The starting design is a 72-residue helical minibinder set against a carrier domain-containing protein from Eubacterium sp.

Target sequence: MDKIYDILRRIKDMEYSEETKLFSSGIMDSFDMVMLVNLLMDEYKIKVSPAHINLENFDTPKKINDYLSRRSPLPLNQV

Starting binder: SDEEEIKRYIAKIKAFLKQNGISPEAIIALVKRLEKKAEERGLTASEIKQLLEFVEKHPDDLPEVVAILLSN

Here is the predicted structure of the unmutated complex.
Amino acid sequence: MDKIYDILRRIKDMEYSEETKLFSSGIMDSFDMVMLVNLLMDEYKIKVSPAHINLENFDTPKKINDYLSRRSPLPLNQV
Amino acid sequence: SDEEEIKRYIAKIKAFLKQNGISPEAIIALVKRLEKKAEERGLTASEIKQLLEFVEKHPDDLPEVVAILLSN
């Protein structure tokens, strides 16, 4: 969760809770969502399909963490 | 300046979308939103660069990417 909050604060410097509605509240917009996903892909070394970029996966820090847990393999090189 | 960098990155996004067959109408709409956003929120060159990088990472799914960027 700490990395997620650090990335969110880089986009918009405010206090976040795991339940904060990022996009449905209007705090962040579609450009912020794309920037967030790009930063997450770089930080976690994962791919995020555009089809997964939606409120079900990204509207709160908790949802983001849960998404990353489903997509993030172990940090070991799999090639 | 920051304004010149923003213009440069927007031009790169436009060119990339055009090269990949995105309709002129969708490109025009996206560029207008980017320019308006830059005026309203003080969108930085770094933020536009992140958008360019995201677009370049998804060349096979650009219609979906454009749809996301045009959404609210």

The binder's second helix covers the target's Phe31 and pairs positive charges with its Asp29 and Asp32. The third helix runs along the target helix bearing Val34, Met35 and Asn38, while the following loop and fourth helix reach the target's Pro50. All structures and outcomes here come from computation, with none measured experimentally. Each variant is made from the template, the best design so far, and compared with it.

What does Q50S/F54M do to the third helix? Binder Gln50 hydrogen-bonds to target Asn38 and touches Leu39, while binder Phe54 lies across target Val34, Val37, Asn38, Met41 and Ile53.

Result: Predicted binding is reduced, and the template stays. The model cannot place this variant reliably, so its contacts are unknown, though serine may be too short to replace glutamine.

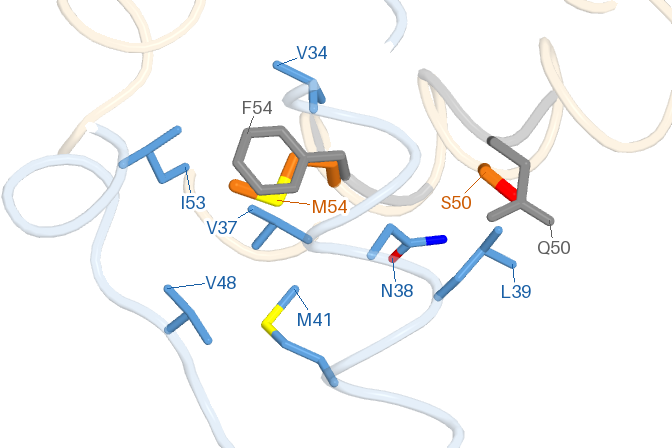
Q50S/F54M, with old side chains gray, new ones orange and target residues, including Val34, Asn38 and Leu39, blue. Throughout, dashed lines are the polar contacts of just the one model drawn; the discussion ignores those that don't recur across predictions.

How does L34I/K37M/Q50R/F54L fare? Besides changing the same pair, it replaces binder Leu34 and Lys37, which both touch target Phe31; the lysine also forms a salt bridge with target Asp29.

Result: The variant is predicted to weaken binding. No dependable complex emerges, and although methionine cannot keep the salt bridge, any of the mutations could be responsible.

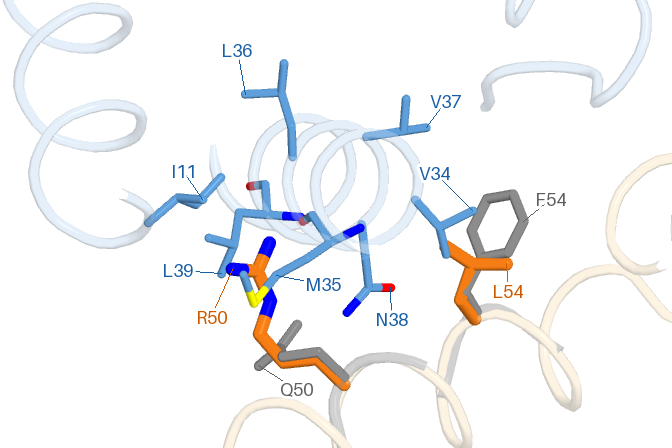
Q50R/F54L overlaid on the template's pose, near target Val34, Asn38 and Leu39.

What is the effect of the polar replacements in L51H/I68T? Binder Leu51 rests on target Phe31 and Val34, and binder Ile68, in the fourth helix, on target Pro50 and Ile53.

Result: The modelled interface deteriorates sharply, leaving no clear arrangement. Polar groups probably pay a price for giving up water against these greasy surfaces.

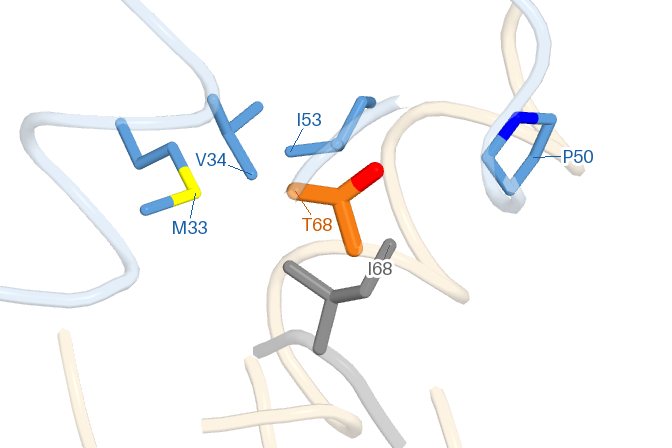
I68T beside target Val34, Pro50 and Ile53.

What if E47V/Q50L/L51W/E53I makes the third helix more hydrophobic? Along with binder Gln50 and Leu51, it replaces Glu47, which touches target Met35, and Glu53, which hydrogen-bonds to target Asn38 near the like-charged Asp42.

Result: By the model, this variant is less likely to bind, and its placement is uncertain. Tryptophan's bulk or the loss of hydrogen bonds could outweigh any added packing.

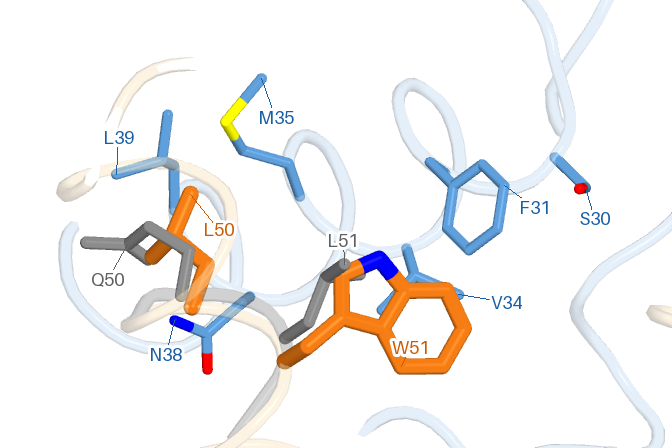
Q50L/L51W superimposed on the template, with target Phe31, Val34, Met35 and Leu39.

What follows from R33G/R41N/E53V/L69F? Binder Arg33 leans on target Phe31, Arg41 pairs with target Asp32, and Glu53 bonds to target Asn38. Binder Leu69 touches target Phe31 and Val34, with a backbone hydrogen bond to Ser30.

Result: Predicted binding falls steeply, without a trustworthy structure. Glycine may loosen the second helix, but the lost charge pair and larger ring are also suspects.

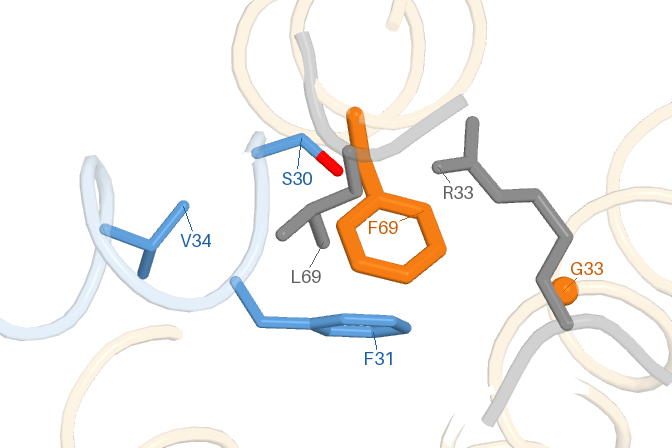
R33G/L69F around target Ser30, Phe31 and Val34.

How about R33H/Q50L/F54A/D61E? Binder Arg33 touches target Phe31, Gln50 and Phe54 meet the patch around target Asn38, and Asp61, in the binder's loop, touches target Pro50.

Result: The modelled interface improves, and this becomes the template. His33 keeps target Phe31, Leu50 lies against target Met35 and Leu39, Ala54 touches target Asn38, and Glu61 adds a hydrogen bond to target Ser49. Binder Lys57 and Ile68 newly reach target Met41 and Val34, respectively. Removing the ring may let the helices settle closer, though no mutation is tested alone.

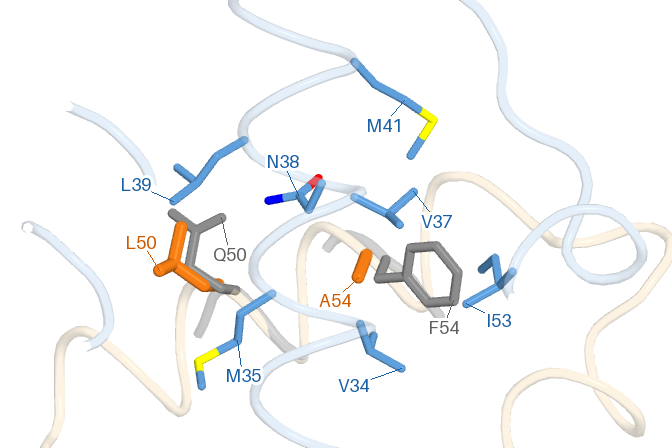
Q50L/F54A facing target Met35, Asn38 and Leu39.

How does H58Y/V65I/L69F/N72Y turn out? Binder His58 touches target Met41 and Pro50, Val65 touches target Pro50, and Leu69 covers target Phe31 and Val34. The binder's terminal Asn72 hydrogen-bonds to target Ser30.

Result: The model finds binding much less likely and settles on no convincing fit. Every replacement is larger, so crowding is plausible.

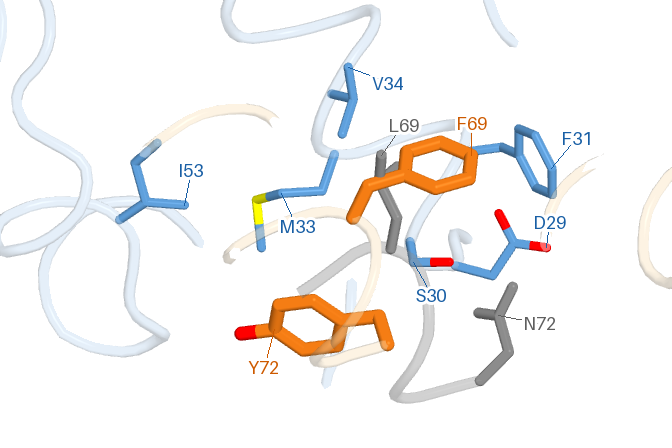
L69F/N72Y near target Ser30, Phe31 and Val34.

What happens with E47K/A54I? In the third helix, binder Glu47 contacts target Met35, and Ala54 sits against target Asn38.

Result: Predicted binding is greatly reduced, with the geometry unresolved. Branched isoleucine may not fit where alanine does, although the charge reversal could also matter.

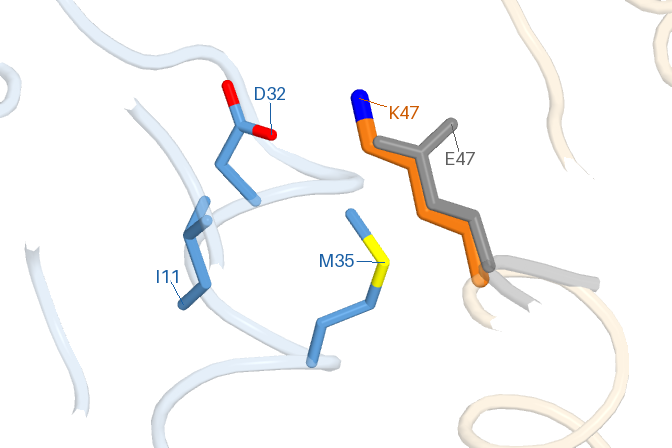
E47K overlaid on the template's pose, with target Ile11, Asp32 and Met35.

What comes of shortening side chains with L51V/N72S? Binder Leu51 now touches target Phe31, Val34 and Met35, while Asn72 bonds to the side chain and backbone of target Ser30.

Result: The pair is predicted to weaken binding severely. Lost hydrophobic contact is one possible cause in this template, but there is no reliable structure to check.

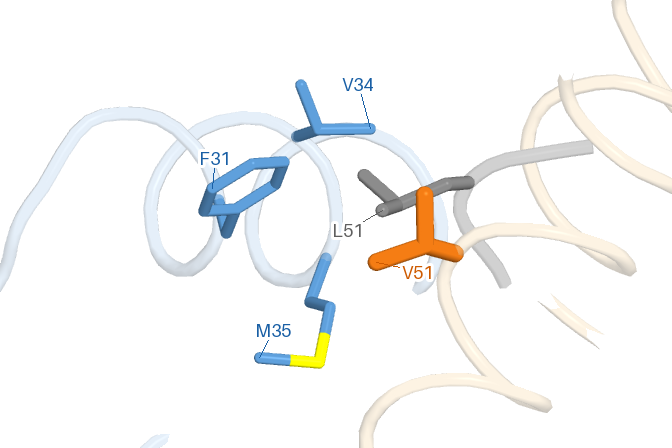
L51V beside target Phe31, Val34 and Met35.

How does the third helix respond to A54G/K57L? Binder Ala54 touches target Asn38, and Lys57 hydrogen-bonds to that residue, lies along target Met41 and forms a salt bridge with target Asp42.

Result: The modelled interface deteriorates. Gly54 only grazes target Val34 and Asn38. Leu57 touches target Asn38 and Met41 and gains a backbone hydrogen bond to Lys47, but the salt bridge disappears, as do binder Glu53's bond to target Asn38 and Ile68's contact with target Val34. The thinner polar network probably contributes.

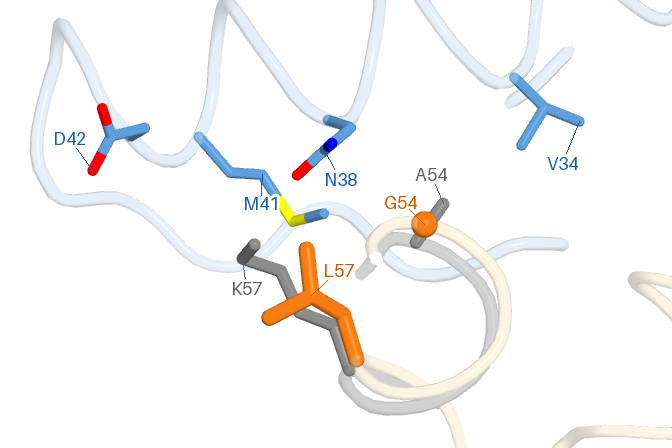
A54G/K57L opposite target Val34, Asn38, Met41 and Asp42.

Where does L50A/E64D/L69F/N72H lead? Binder Leu50 covers target Met35 and Leu39, and binder Glu64 just brushes target Pro50. Near the binder's end, Leu69 rests on target Phe31 and Val34, and Asn72 bonds to target Ser30.

Result: This variant is far less likely to bind, by the model, and no definite complex forms. Alanine probably leaves a greasy patch uncovered. L69F again accompanies a large loss, though never without other mutations.

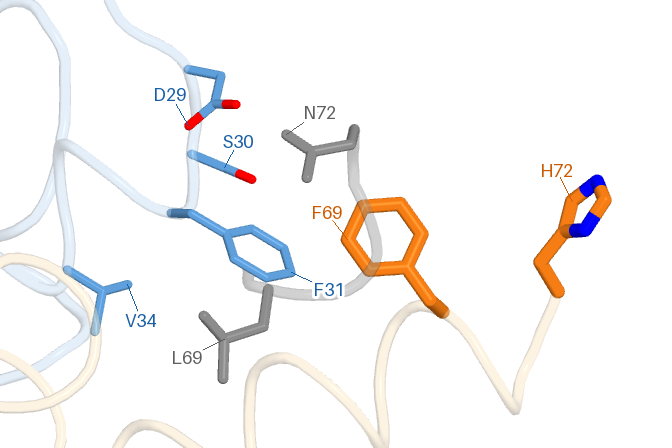
L69F/N72H superimposed on the template, near target Asp29, Ser30, Phe31 and Val34.

What about E53N/N72L, which changes two polar contacts? Binder Glu53 hydrogen-bonds to target Asn38 close to Asp42, and binder Asn72 makes its hydrogen bonds to target Ser30.

Result: Predicted binding drops sharply, and the binder's position is in doubt. Leucine's side chain cannot hydrogen-bond, and the shorter asparagine may fall short of target Asn38, so either change could remove an anchor.

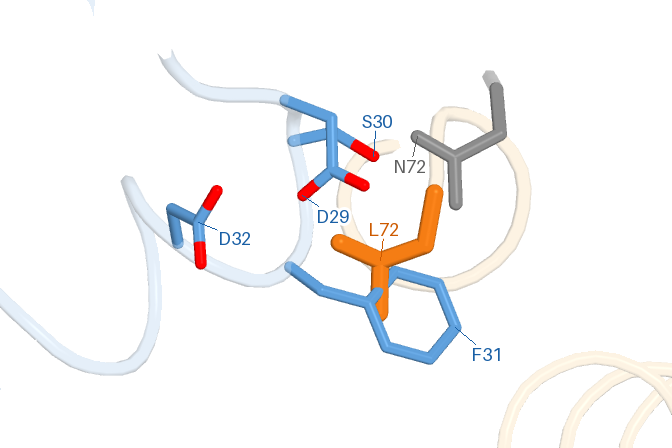
N72L laid over the template's pose, with target Asp29, Ser30, Phe31 and Asp32.

What does I48L/L51V/H58L/N72S do? It repeats the shortening of binder Leu51 and Asn72, near target Phe31 and Ser30. It also replaces binder Ile48, which has no consistent target contact, and His58, which touches target Met41 and Pro50.

Result: Predicted binding is improved, and all four mutations carry forward. Leu58 touches target Met41, Lys47 and Pro50, Val51 keeps only target Val34, and Ser72 nestles against target Ser30 with hydrogen bonds. Binder Arg41 and Glu64 gain packing, while Lys37 loses its salt bridge. Since L51V/N72S alone fares badly, I48L and H58L between them make the difference, perhaps through leucine's fit on a nonpolar patch.

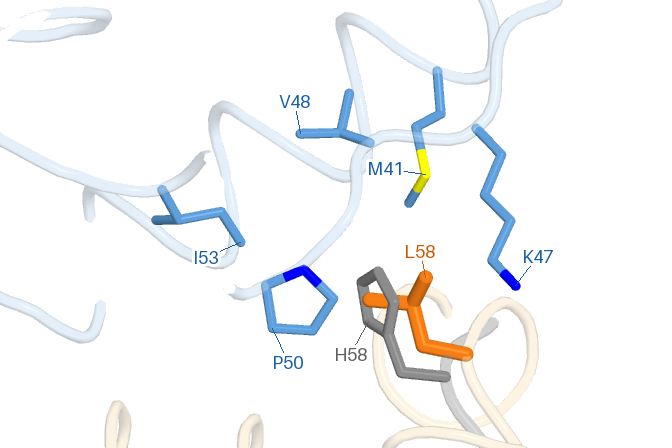
H58L among target Met41, Lys47, Val48 and Pro50.

How does R41T/L43D/L50V/E61Q compare? Binder Arg41 now forms salt bridges with target Asp29 and Asp32, and both it and binder Leu43 touch target Phe31. Binder Leu50 covers target Met35 and Leu39, while Glu61 pairs with target Lys47, hydrogen-bonds to Ser49 and touches Pro50.

Result: The modelled interface deteriorates badly, and no contacts can be read with confidence. Charge offers a likely explanation: the mutations remove salt-bridging groups at both ends of the site and put an aspartate near an already acidic part of the target.

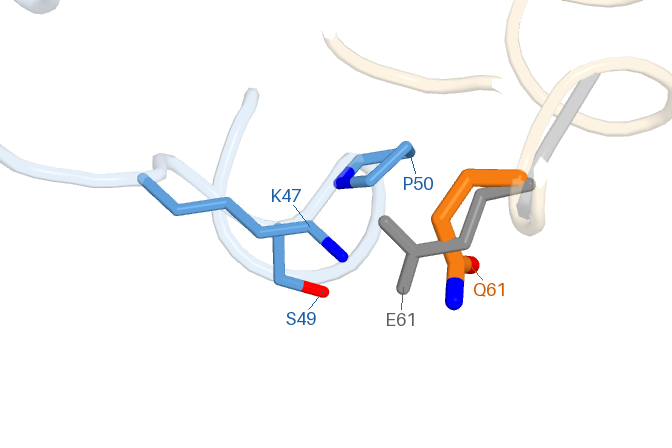
E61Q superimposed on the template, beside target Lys47, Ser49 and Pro50.

What comes of the conservative pair I6V/L34I? Binder Ile6, in the first helix, makes no lasting contact with the target, while Leu34, in the second, leans on target Phe31.

Result: The pair is predicted to strengthen binding and joins the template. Val6 stays out of the interface, and Ile34 still touches target Phe31. Binder Lys37 regains its salt bridge with target Asp29, while Arg41 and Ser72 lose packing against target Phe31 and Ser30, respectively. A small shift of the second helix may be involved, but the contacts do not clearly explain the gain.

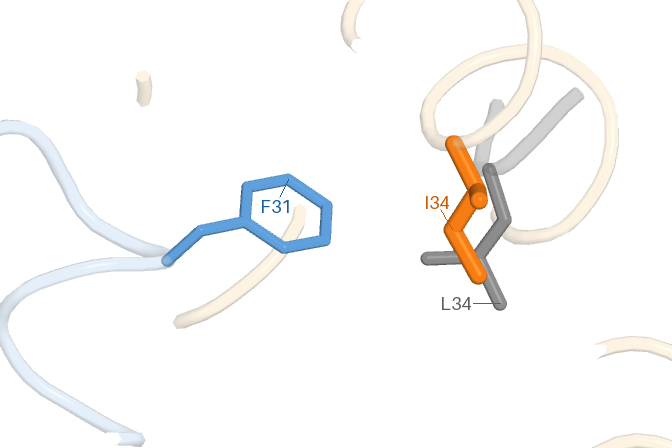
L34I next to target Phe31.

What happens when K18I/H33R/L50Q/L58H restores three starting residues and alters the first helix? Binder Lys18 has no regular partner on the target. Binder His33 touches target Phe31, Leu50 covers target Met35 and Leu39, and Leu58 meets target Met41, Lys47 and Pro50.

Result: Binding becomes much less likely by the model, which offers no reliable arrangement. Exchanging two leucines for polar residues probably costs hydrophobic packing, although the other mutations may share the blame.

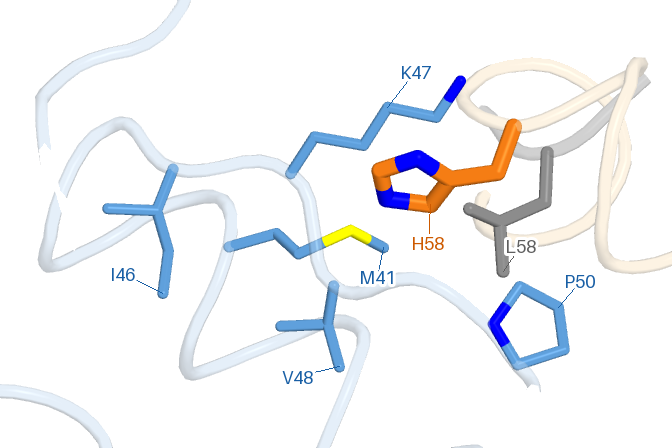
L58H overlaid on the template's pose, with target Met41, Lys47 and Pro50.

How does A26L/E47D/E53Q/S72N fare? Binder Ala26 has no persistent target contact, and Glu47 touches target Met35. Binder Glu53 bonds to target Asn38 near Asp42, and binder Ser72 bonds to target Ser30.

Result: Predicted binding is essentially unchanged, and the template is kept. Leu26 finds no steady partner, Asp47 still touches target Met35, Gln53 keeps the bond to target Asn38, and Asn72 bonds to target Ser30 while also touching Asp29. Binder Leu50 loses a backbone hydrogen bond to target Asn38, but the similar side chains appear to do much the same jobs.

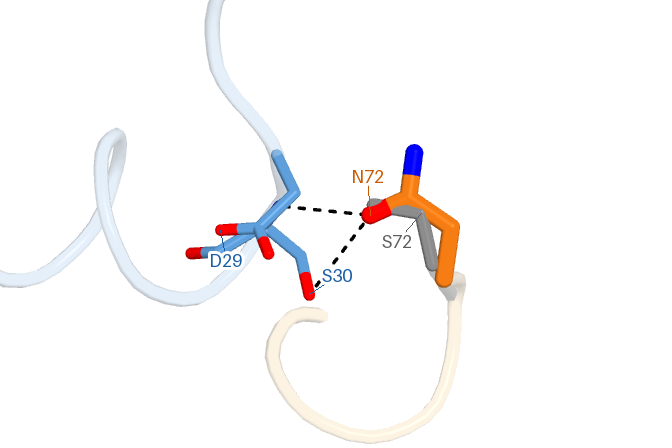
S72N beside target Asp29 and Ser30.

What does N20H/E53Q bring? Binder Asn20, in the first helix, does not consistently meet the target. Binder Glu53 hydrogen-bonds to target Asn38, with its negative charge close to that of target Asp42.

Result: The modelled interface is about as good as before, so neither mutation is carried forward. His20 makes no stable contact, and Gln53 preserves the hydrogen bond without the like-charge pairing, while binder Lys37 loses its salt bridge to target Asp29. The hydrogen bond seems to matter more than the charge at position 53.

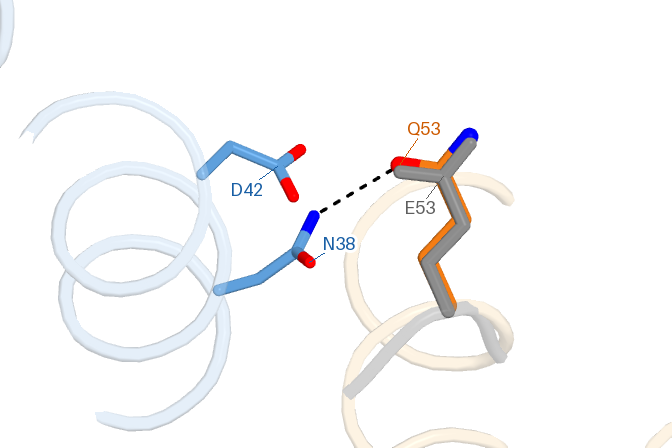
E53Q facing target Asn38 and Asp42.

What is the effect of K37N/L50I/K57E/L69F? Binder Lys37 pairs with target Asp29 and touches Phe31, while binder Lys57 engages target Asn38, Met41 and Asp42. Binder Leu50 lies on target Met35 and Leu39, and binder Leu69 on target Phe31 and Val34.

Result: These mutations are predicted to weaken binding greatly, with no credible placement. Both lysine salt bridges become impossible, and Glu57 would probably repel target Asp42. L69F is present too, so charge cannot be singled out.

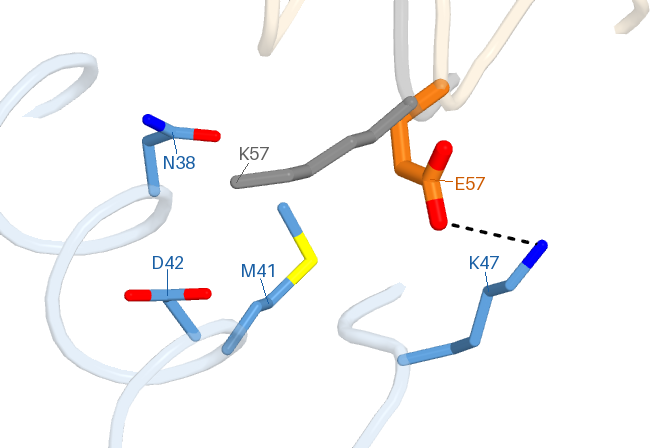
K57E near target Asn38, Met41, Asp42 and Lys47.

The best design overall is the template carrying I6V/R33H/L34I/I48L/Q50L/L51V/F54A/H58L/D61E/N72S. Its predicted binding is far better than that of the starting design, and its interface is modelled with confidence.

Final binder: SDEEEVKRYIAKIKAFLKQNGISPEAIIALVKHIEKKAEERGLTASELKLVLEAVEKLPDELPEVVAILLSS

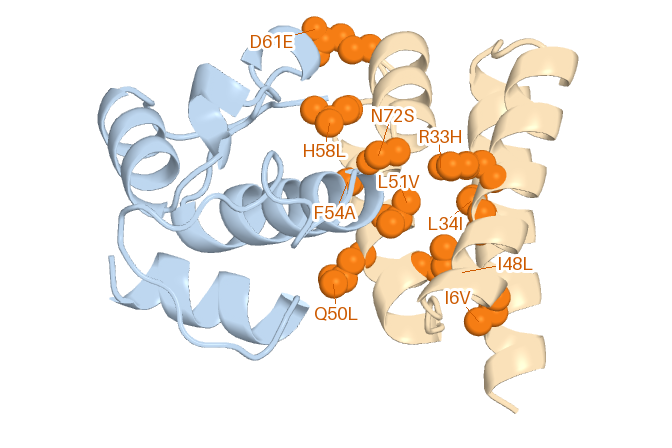
The whole final complex, with the target pale blue, the binder pale orange and side chains that differ from the start as orange spheres.

Against this target, the predictions favor moderately sized hydrophobic side chains bordered by well-matched polar ones. Binder His33, Ile34, Leu43 and Leu69 surround target Phe31. Leucine at binder position 50 covers target Met35 and Leu39, leucine at 58 and isoleucine at 68 meet the patch around target Pro50, and a small alanine at 54 sits against target Asn38.

Around that core, the model favors positive charges at binder positions 37, 41 and 57, facing target Asp29, Asp32 and Asp42. It also favors hydrogen-bonding partners: glutamate or glutamine at 53 for target Asn38, glutamate at 61 for target Ser49, and serine or asparagine at 72 for target Ser30.

The predictions argue against removing those charges or hydrogen bonds, putting polar residues on the greasy patches, placing glycine in the contacting helices, and adding aromatic bulk at binder positions 51, 69 or 72. Because the mutations come in groups, these preferences are inferences, and as L51V/N72S shows, the same change can fare very differently with different companions.